# Side-chain swaps in a minibinder against a Rieske domain-containing protein

Let's begin with a phenylalanine. It sits on a loop of our target, a Rieske domain-containing protein from Bacteroidaceae, and with the valine next door it offers a binder a nonpolar ledge. Facing it is a 66-residue minibinder with two helices. Nothing here has been tested at the bench: the structures and every effect on binding are computed predictions.

Here is the target: MRKLFLTLLLFISVVACDDAYKSSIPDVAFELSYNVAVFPSITQPGYFVKVEKNTHGIPVGYAGIILGKSVFSQFGDNNYIAFDAACPVEASRSVSINVQEDGFGNAVCPSCGTKYALSSGGVPEGEGTEYLKRYNVTVNGSTLLVRN

And here is the starting binder: KEEMRKRLQKILDILDEMIDIIRNMLAEVRKQKRSKKIRRMDRRLKRDIKIVTRLYLLTLRMKQAA

Here is the predicted structure of the unmutated complex.
């Protein structure tokens, strides 16, 4: 409590402005259902999967969907998060970031080399400025629904 | 074994609070105009959340192995 209050006070002196981060990734309509009872690897925090097409073979997201658990786990075991797989630096349907199979929620753009921290909300490492485009995840039993 | 799990859970609870604090600070900094000071705070907070997130995941795995 005291640390949160002191931390917020430290930043109050910053002048508020309308210049917020905006996604460079176009909005596209899609729907993805993902069953973690069938594919349970992403039920473990730090493990993410990239899905390019839904079960009907229809592309999802602008460049695919990356799906897994956030460490922002105030809600128990069902704290799932989804990102568009498009690299915000490249901003192209044809440039999709790759999930590293290290279990730490790391991803890297194969074109520009920008790394992203998936478990921390899609934060670009180093001097990168744009976060991965985020989508809400609805949880119904073992089914994760991602739509835009 | 049980004492170790309990200590690791307490560390996880602390790290979870730190992650939440840093996430909220990042959200606030991202609303601000991109001055030199704001860019410096953004870089620091991004570094901090990655470090604490990694510690959280490692601690979680230690608890699971205990």
């Amino acid at each position: 409590m005291r640390k949160l209050f002191l931390t917020l006070l430290l930043f109050i002196s910053v002048v508020a402005c309308d210049d917020a981060y905006k996604s460079s990734i176009p909005d596209v309509a899609f729907e993805l259902s993902y069953n973690v009872a069938v594919f349970p690897s992403i039920t473990q925090p730090g493990y993410f999967v990239k899905v390019e097409k839904n079960t009907h073979g229809i592309p999802v997201g602008y460049a695919g969907i990356i799906l897994g658990k956030s460490v922002f786990s105030q809600f128990g075991d069902n704290n799932y998060i989804a990102f568009d797989a498009a690299c915000p630096v490249e901003a192209s349907r044809s440039v999709s970031i790759n999930v590293q199979e290290d279990g730490f929620g790391n991803a890297v753009c194969p074109s520009c080399g920008t790394k992203y921290a998936l478990s921390s909300g899609g934060v670009p490492e180093g001097e990168g400025t744009e976060y991965l485009k985020r989508y809400n995840v609805t949880v119904n039993g073992s089914t994760l629904l991602v739509r835009n | 074994k049980e004492e170790m799990r309990k200590r690791l859970q307490k560390i996880l609870d602390i790290l979870d609070e730190m992650i939440d604090i840093i996430r909220n600070m990042l959200a606030e900094v991202r609303k601000q105009k991109r001055s030199k000071k704001i860019r410096r705070m953004d870089r620091r907070l991004k570094r901090d959340i990655k470090i604490v997130t990694r510690l959280y995941l490692l601690t979680l795995r230690m608890k699971q192995a205990a």

Our phenylalanine is target Phe72. Each variant carries swaps in the binder and is compared with the parent sequence, meaning the best design so far.

## Thr53Tyr

Thr53, on the binder's second helix, rests against target Val71 and Ser119 and hydrogen-bonds to Ser120. For binding to the target, Thr53Tyr is predicted to be very harmful. The binder can no longer be placed reliably, so we have no new contacts to read. Perhaps the ring cannot fit where the small threonine does. We keep the parent sequence.

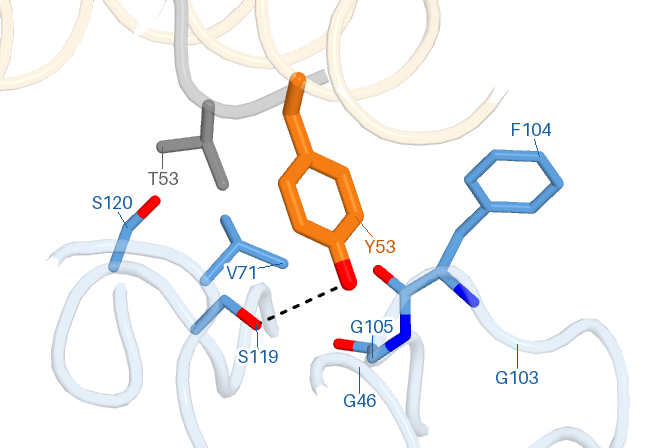
Thr53Tyr, with the old side chain gray, the new one orange, and target residues including Val71, Phe104 and Ser120 blue. In every panel, a dashed line is a polar contact in that particular model; only those that persist from model to model count as bonds in the text.

## Ile49His/Arg54His

On the same helix, Ile49 touches target Phe72 and Ser120, while Arg54 lies against target Phe104. With Ile49His/Arg54His, the binder is expected to bind more weakly than the parent sequence, which stays.

His49 hydrogen-bonds to Ser120 but leaves Phe72, and His54 still meets Phe104. Other contacts around target Val71 and Phe72 rearrange. Losing isoleucine's nonpolar surface may be the cost, though we cannot separate the swaps.

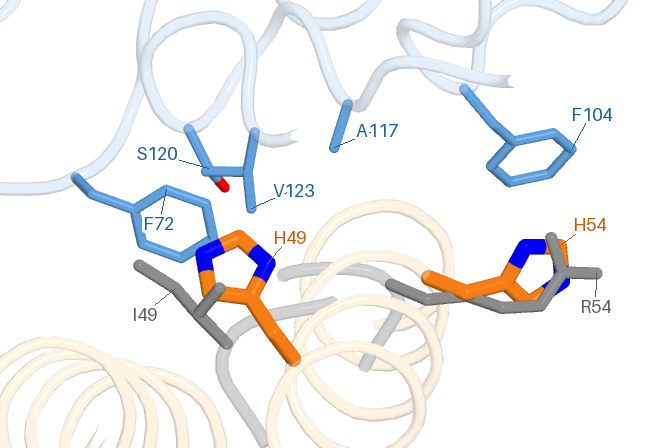
Ile49His/Arg54His, with target Phe72, Phe104 and Ser120.

## Arg23Met

Over on the first helix, Arg23 leans on target Phe72. The Arg23Met form is predicted to grip the target more tightly, and it becomes the parent sequence.

The binder shifts, and Met23 touches both Phe72 and target Ser120, which binder Ile49 lets go. Methionine is flexible like arginine but uncharged, which probably suits a place beside a nonpolar patch.

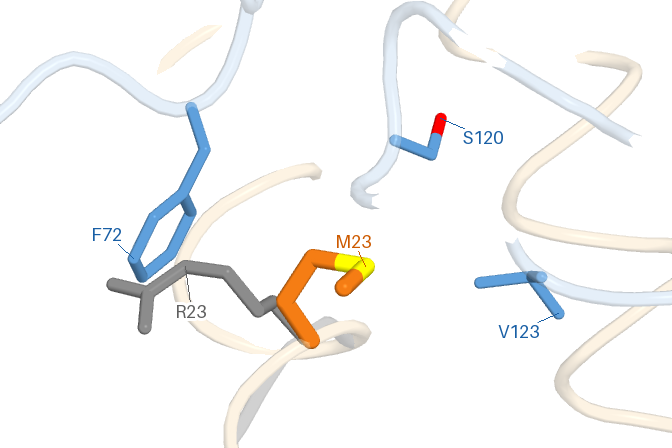
Arg23Met, with the old binder laid onto the new pose beside target Phe72, Ser120 and Val123.

## Arg30Tyr

Further along that helix, Arg30 lies against target Tyr131. Arg30Tyr weakens predicted binding, so we leave it behind.

The new ring only grazes Tyr131, and binder Lys46 loses a hydrogen bond to the backbone of target Pro124. Aromatic rings need the right geometry to pair up, and the stiffer tyrosine may be unable to follow arginine's path.

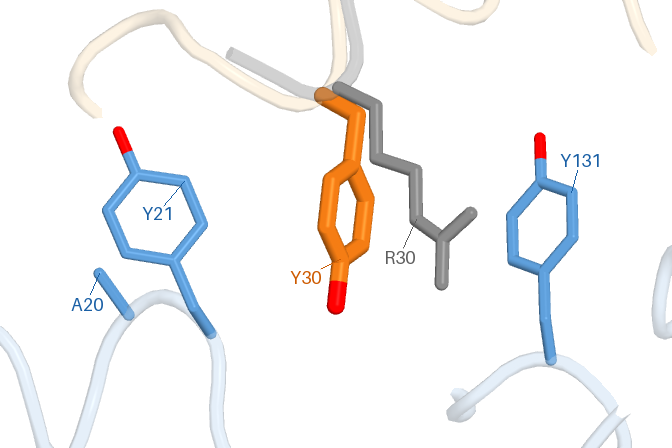
Arg30Tyr, with target Ala20, Tyr21 and Tyr131.

## Thr53Tyr with Met23 in place

In the current parent sequence, Thr53 touches target Val71 and hydrogen-bonds to Ser120. The Thr53Tyr variant's modelled grip is far looser than before, and threonine stays.

This time we can see the tyrosine, touching target Val71, Phe72 and Ser119 and hydrogen-bonding to that serine. Added contacts need not mean a better fit: the ring's bulk may keep the helix from seating well.

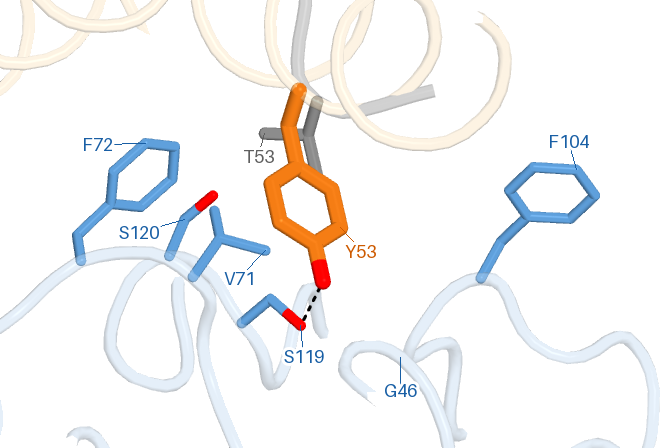
Thr53Tyr, with target Val71, Phe72, Ser119 and Ser120.

## Asp16Ala/Lys33Met

Asp16, on the first helix, brushes target Val71 and Ser73, while Lys33, in the binder's loop, has no lasting contact. Asp16Ala/Lys33Met lowers the computed affinity and is dropped.

Neither new side chain holds on to the target, and binder Lys46 again loses its bond to the target's Pro124 backbone. A polar group at position 16 may be useful, but these contacts don't tell us which swap is responsible.

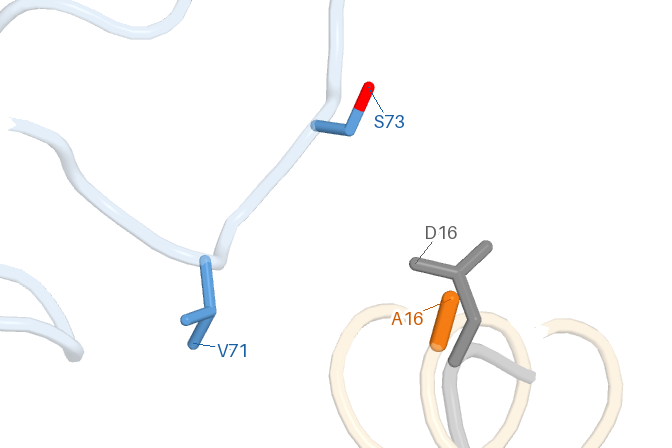
Asp16Ala, with target Val71 and Ser73.

## Asp16Asn

Now Asp16, with its light touch on target Val71 and Ser73, changes alone. For predicted binding, Asp16Asn is essentially inconsequential.

Asparagine hydrogen-bonds to the Val71 backbone without apparent gain. That suggests the negative charge is dispensable when size and polarity are preserved. We carry on with aspartate.

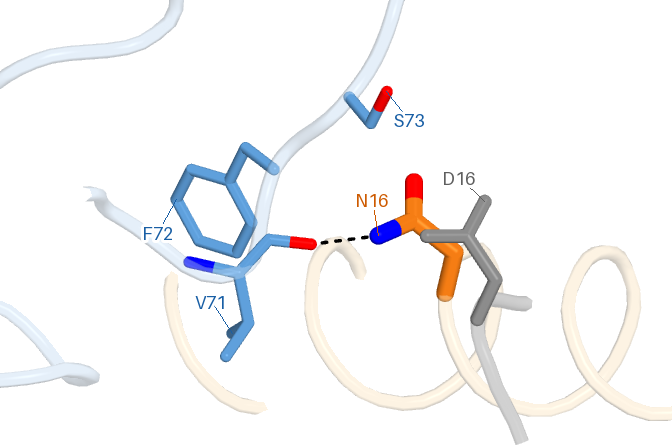
Asp16Asn, with target Val71, Phe72 and Ser73.

## Lys33Ile/Thr53Tyr

Here loop residue Lys33, with no regular partner, changes together with Thr53, which meets target Val71 and bonds to Ser120. With Lys33Ile/Thr53Tyr, the binder is computed to bind far more weakly than the parent sequence, and we keep neither swap.

No trustworthy bound arrangement emerges. Tyrosine alone already brings a large loss, so it is the likely cause, and the isoleucine's effect remains unknown.

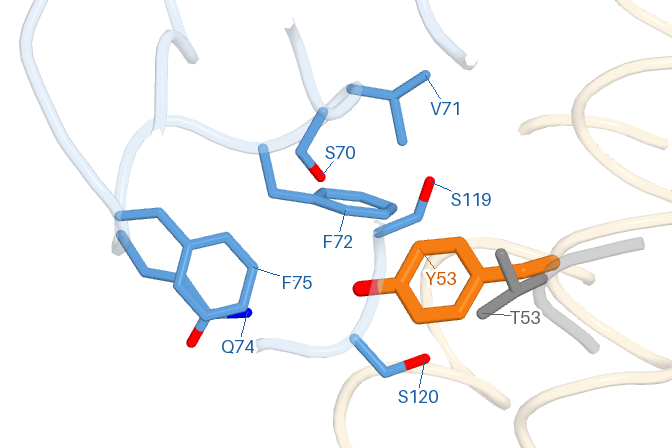
Thr53Tyr, with target Val71, Phe72, Phe75 and Ser120.

## Ile19His/Leu58Ile

Ile19, on the first helix, sits against target Val71 and Phe72, and Leu58, on the second, against target Phe104. The Ile19His/Leu58Ile form grips more tightly in the prediction, and both swaps go forward.

His19 keeps Phe72 and hydrogen-bonds to target Ser120, while binder Thr53 gives up its own bond to that serine. Ile58 stays on Phe104. Binder Leu26 gains target Val123, although binder Lys50 comes near the like charge of target Lys115. Histidine plausibly helps by offering a ring and a polar nitrogen together, but neither swap is tested alone.

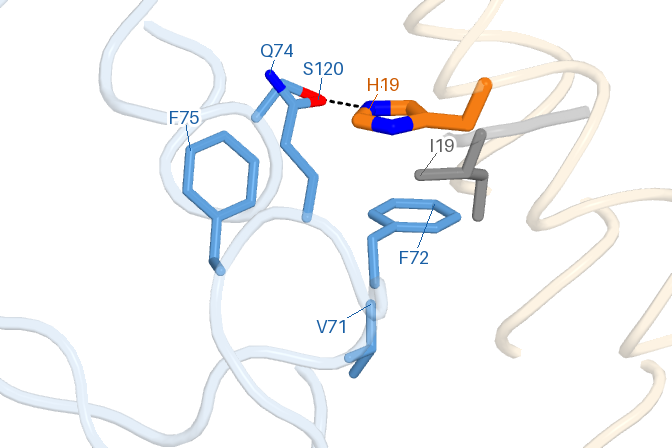
Ile19His, with target Val71, Phe72, Gln74 and Ser120.

## Thr53Arg/Arg54Ile

On the second helix, Thr53 now rests on target Phe72, and its neighbour Arg54 on target Phe104. Thr53Arg/Arg54Ile greatly weakens modelled binding, so the parent sequence stands.

Arg53 touches target Phe72, Phe104 and Ala117, hydrogen-bonds to Asn106 and forms a salt bridge with Glu125. But the binder moves, Ile54 hardly reaches Phe104, and binder Met23 loses target Gln74 and Val123. Making room for arginine may cost more than its bonds repay, and the shorter side chain at 54 could contribute.

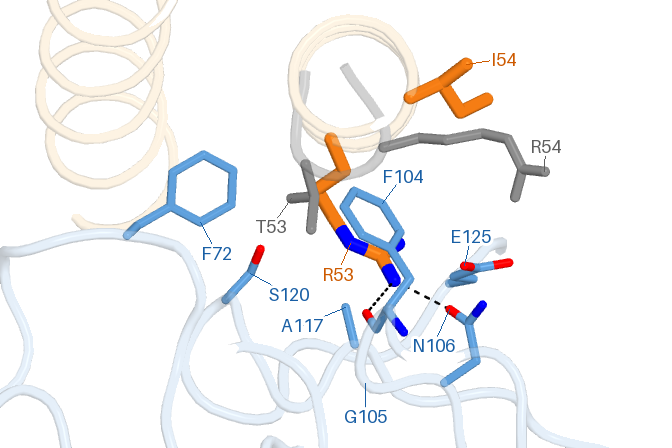
Thr53Arg/Arg54Ile, with target Phe72, Phe104, Asn106 and Glu125.

## Asp42Leu/Thr53Phe

Asp42, earlier on that helix, skims target Gly126 and Gly128, while Thr53 has its contact with target Phe72. The Asp42Leu/Thr53Phe variant's predicted grip is much looser than before, and we set it aside.

Leu42 finds no stable partner. Phe53 spreads across target Val71, Phe72, Phe104 and Ser119, but the binder is displaced and its Ile58 comes off Phe104. Crowding at 53 is a reasonable reading, though Leu42 may share the blame.

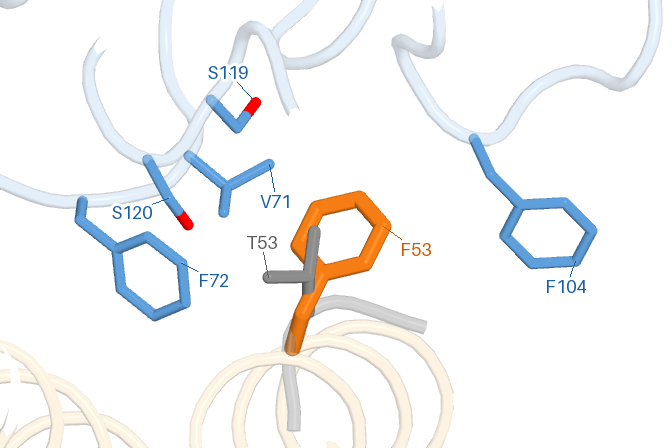
Thr53Phe, with target Val71, Phe72, Phe104 and Ser119.

## Lys46Met

Lys46, also on the second helix, lies along target Val123, Pro124 and Glu125, and hydrogen-bonds to the backbone at Pro124, Gly126 and Gly128. Lys46Met improves the expected affinity and joins the parent sequence.

Methionine gives up those bonds but stays against Val123 and Glu125. Binder Arg30 leaves target Tyr131 and bonds to the Pro124 backbone, while binder Met23 picks up Tyr131. Stripping water from a lysine's charge is costly, so a nonpolar chain may be the better bargain here, especially when another residue takes on some of the hydrogen bonding.

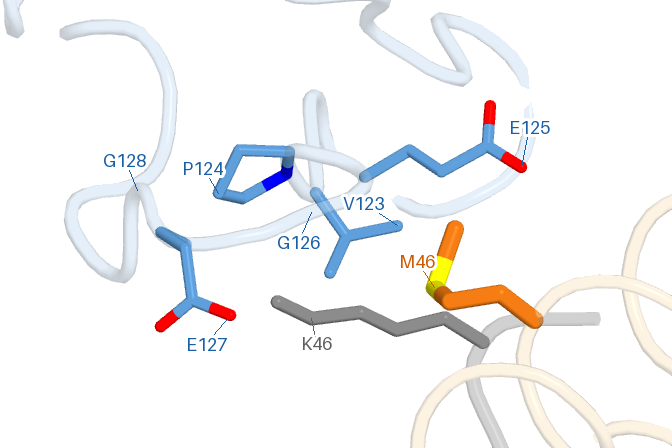
Lys46Met, with the target stretch from Val123 to Gly128.

## Thr53Phe

With Met46 in place, binder Thr53 still touches target Phe72. For binding to the target, Thr53Phe is computed to be severely harmful, and we retain threonine.

The ring meets target Val71 and Phe72, but the binder repositions, taking its Leu57 off target Gly46 and its Leu60 off target Pro45. Phenylalanine alone is thus enough for a large loss. Since Thr53 no longer bonds to Ser120 in this parent sequence, size seems the best common explanation at this position.

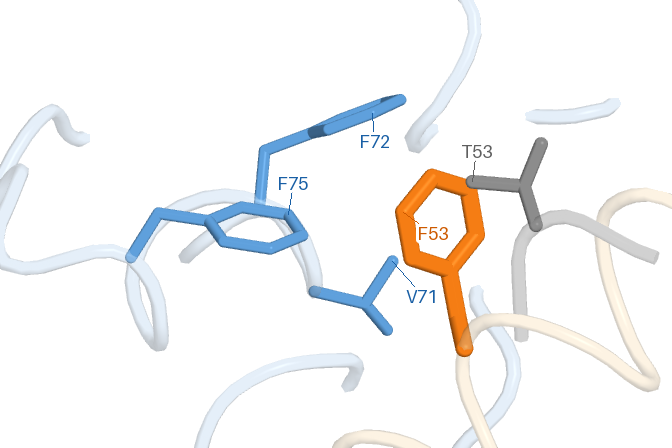
Thr53Phe, with the old binder laid onto the new pose beside target Val71, Phe72 and Phe75.

## Gln64His

Near the end of the second helix, Gln64 just reaches target Pro45. With Gln64His, the binder is predicted to bind about as strongly as the parent sequence, which we keep.

His64 makes no persistent contact, and binder Val52 slips off target Phe72 at no evident cost. Position 64 is probably too peripheral for this swap to matter.

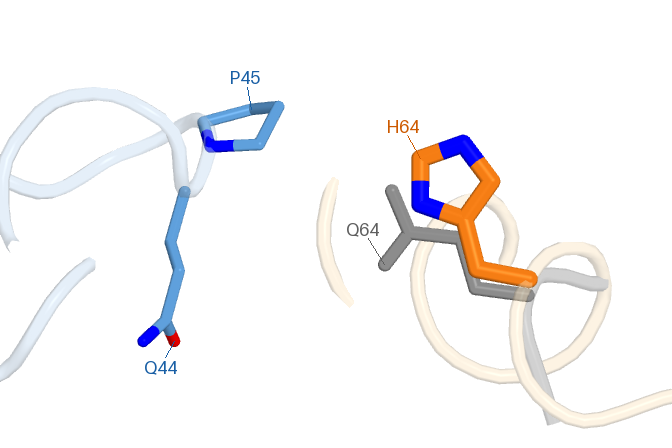
Gln64His, with target Gln44 and Pro45.

## Thr59Ile

Thr59, on the same helix, has no settled contact with the target. The Thr59Ile form is modelled to grip about as tightly, and it isn't carried forward.

Isoleucine finds no partner either, although binder Asp16 gains a contact with target Ser73. Extra nonpolar surface presumably earns nothing without something to lie against.

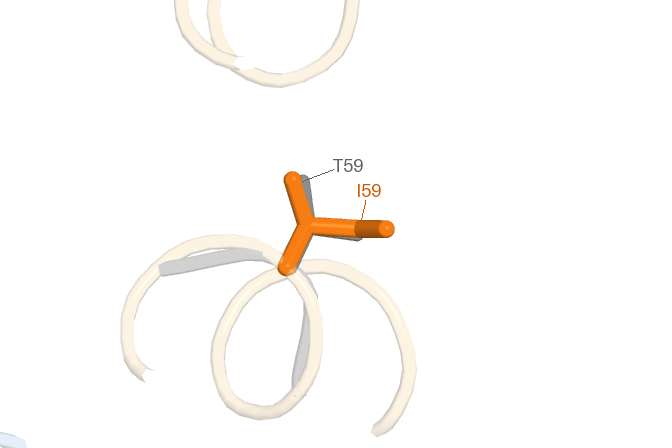
Thr59Ile, with no target residue close enough to be drawn.

## Arg39Lys

Early in the second helix, Arg39 lies against target Glu127 and forms a salt bridge with it. Arg39Lys has no clear effect on predicted binding, so arginine stays.

Lysine keeps the charge but makes only glancing contact with Glu127. The salt bridge seems to be worth little, as is common where water competes for charged groups.

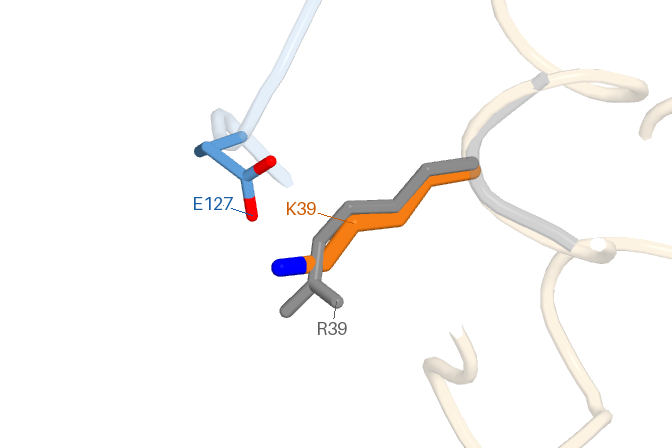
Arg39Lys, with target Glu127.

## Arg61Thr

Toward that helix's other end, Arg61 hydrogen-bonds to the backbone of target Pro45 and Gly103. The Arg61Thr variant's computed grip is looser than before, and we keep arginine.

Thr61 has no sustained contact, and binder Ile58 loses target Phe104. Threonine is probably too short to bridge those target loops.

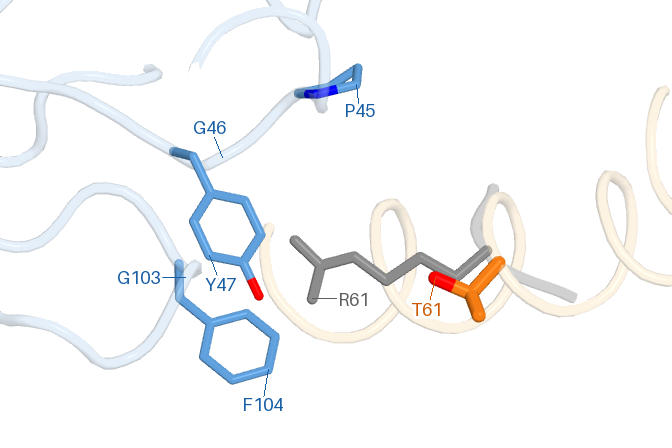
Arg61Thr, with target Pro45, Gly103 and Phe104.

## What this target wants from a binder

The best design carries Ile19His/Arg23Met/Lys46Met/Leu58Ile. It is predicted to bind far better than the start, and its interface is modelled with confidence.

Here is its sequence: KEEMRKRLQKILDILDEMHDIIMNMLAEVRKQKRSKKIRRMDRRLMRDIKIVTRLYLITLRMKQAA

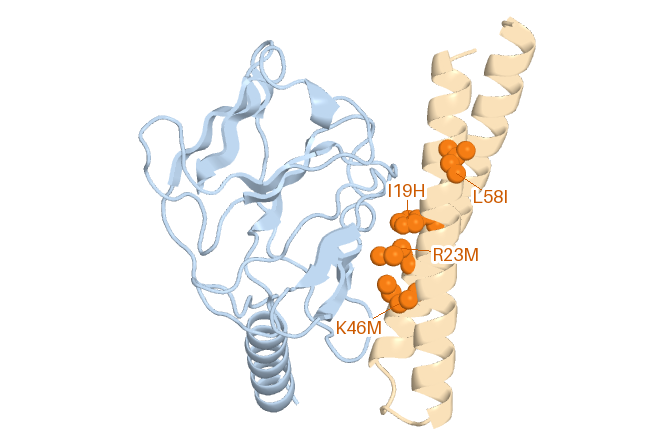
The whole final complex, with the target pale blue, the binder pale orange and the side chains that differ from the start as orange spheres.

So we return to target Phe72, now surrounded by binder Asp16, His19, Val52, Thr53 and Tyr56. The predictions favor a small side chain at 53, with threonine the best of those tried. They favor histidine at 19, which bonds to target Gln74 and Ser120, though its credit is shared with Ile58. At 16, aspartate and asparagine serve about equally.

Beside target Val123, the predictions favor flexible, uncharged methionines at binder positions 23 and 46 over arginine and lysine. Long hydrogen-bond donors have their place where they reach the target's backbone, as binder Arg30 and Arg61 do. Binder Arg54, Leu57, Ile58 and Leu60 cover the target's Phe104 and Pro45 patch, although none is tested alone. The swaps tried at 39, 59 and 64 make little difference.

As for what to avoid, the predictions argue against tyrosine at 30, a short side chain at 61, histidines at 49 and 54 together, and the pairing Asp16Ala/Lys33Met. Above all, they argue against bulk at 53, however attractive its new contacts look.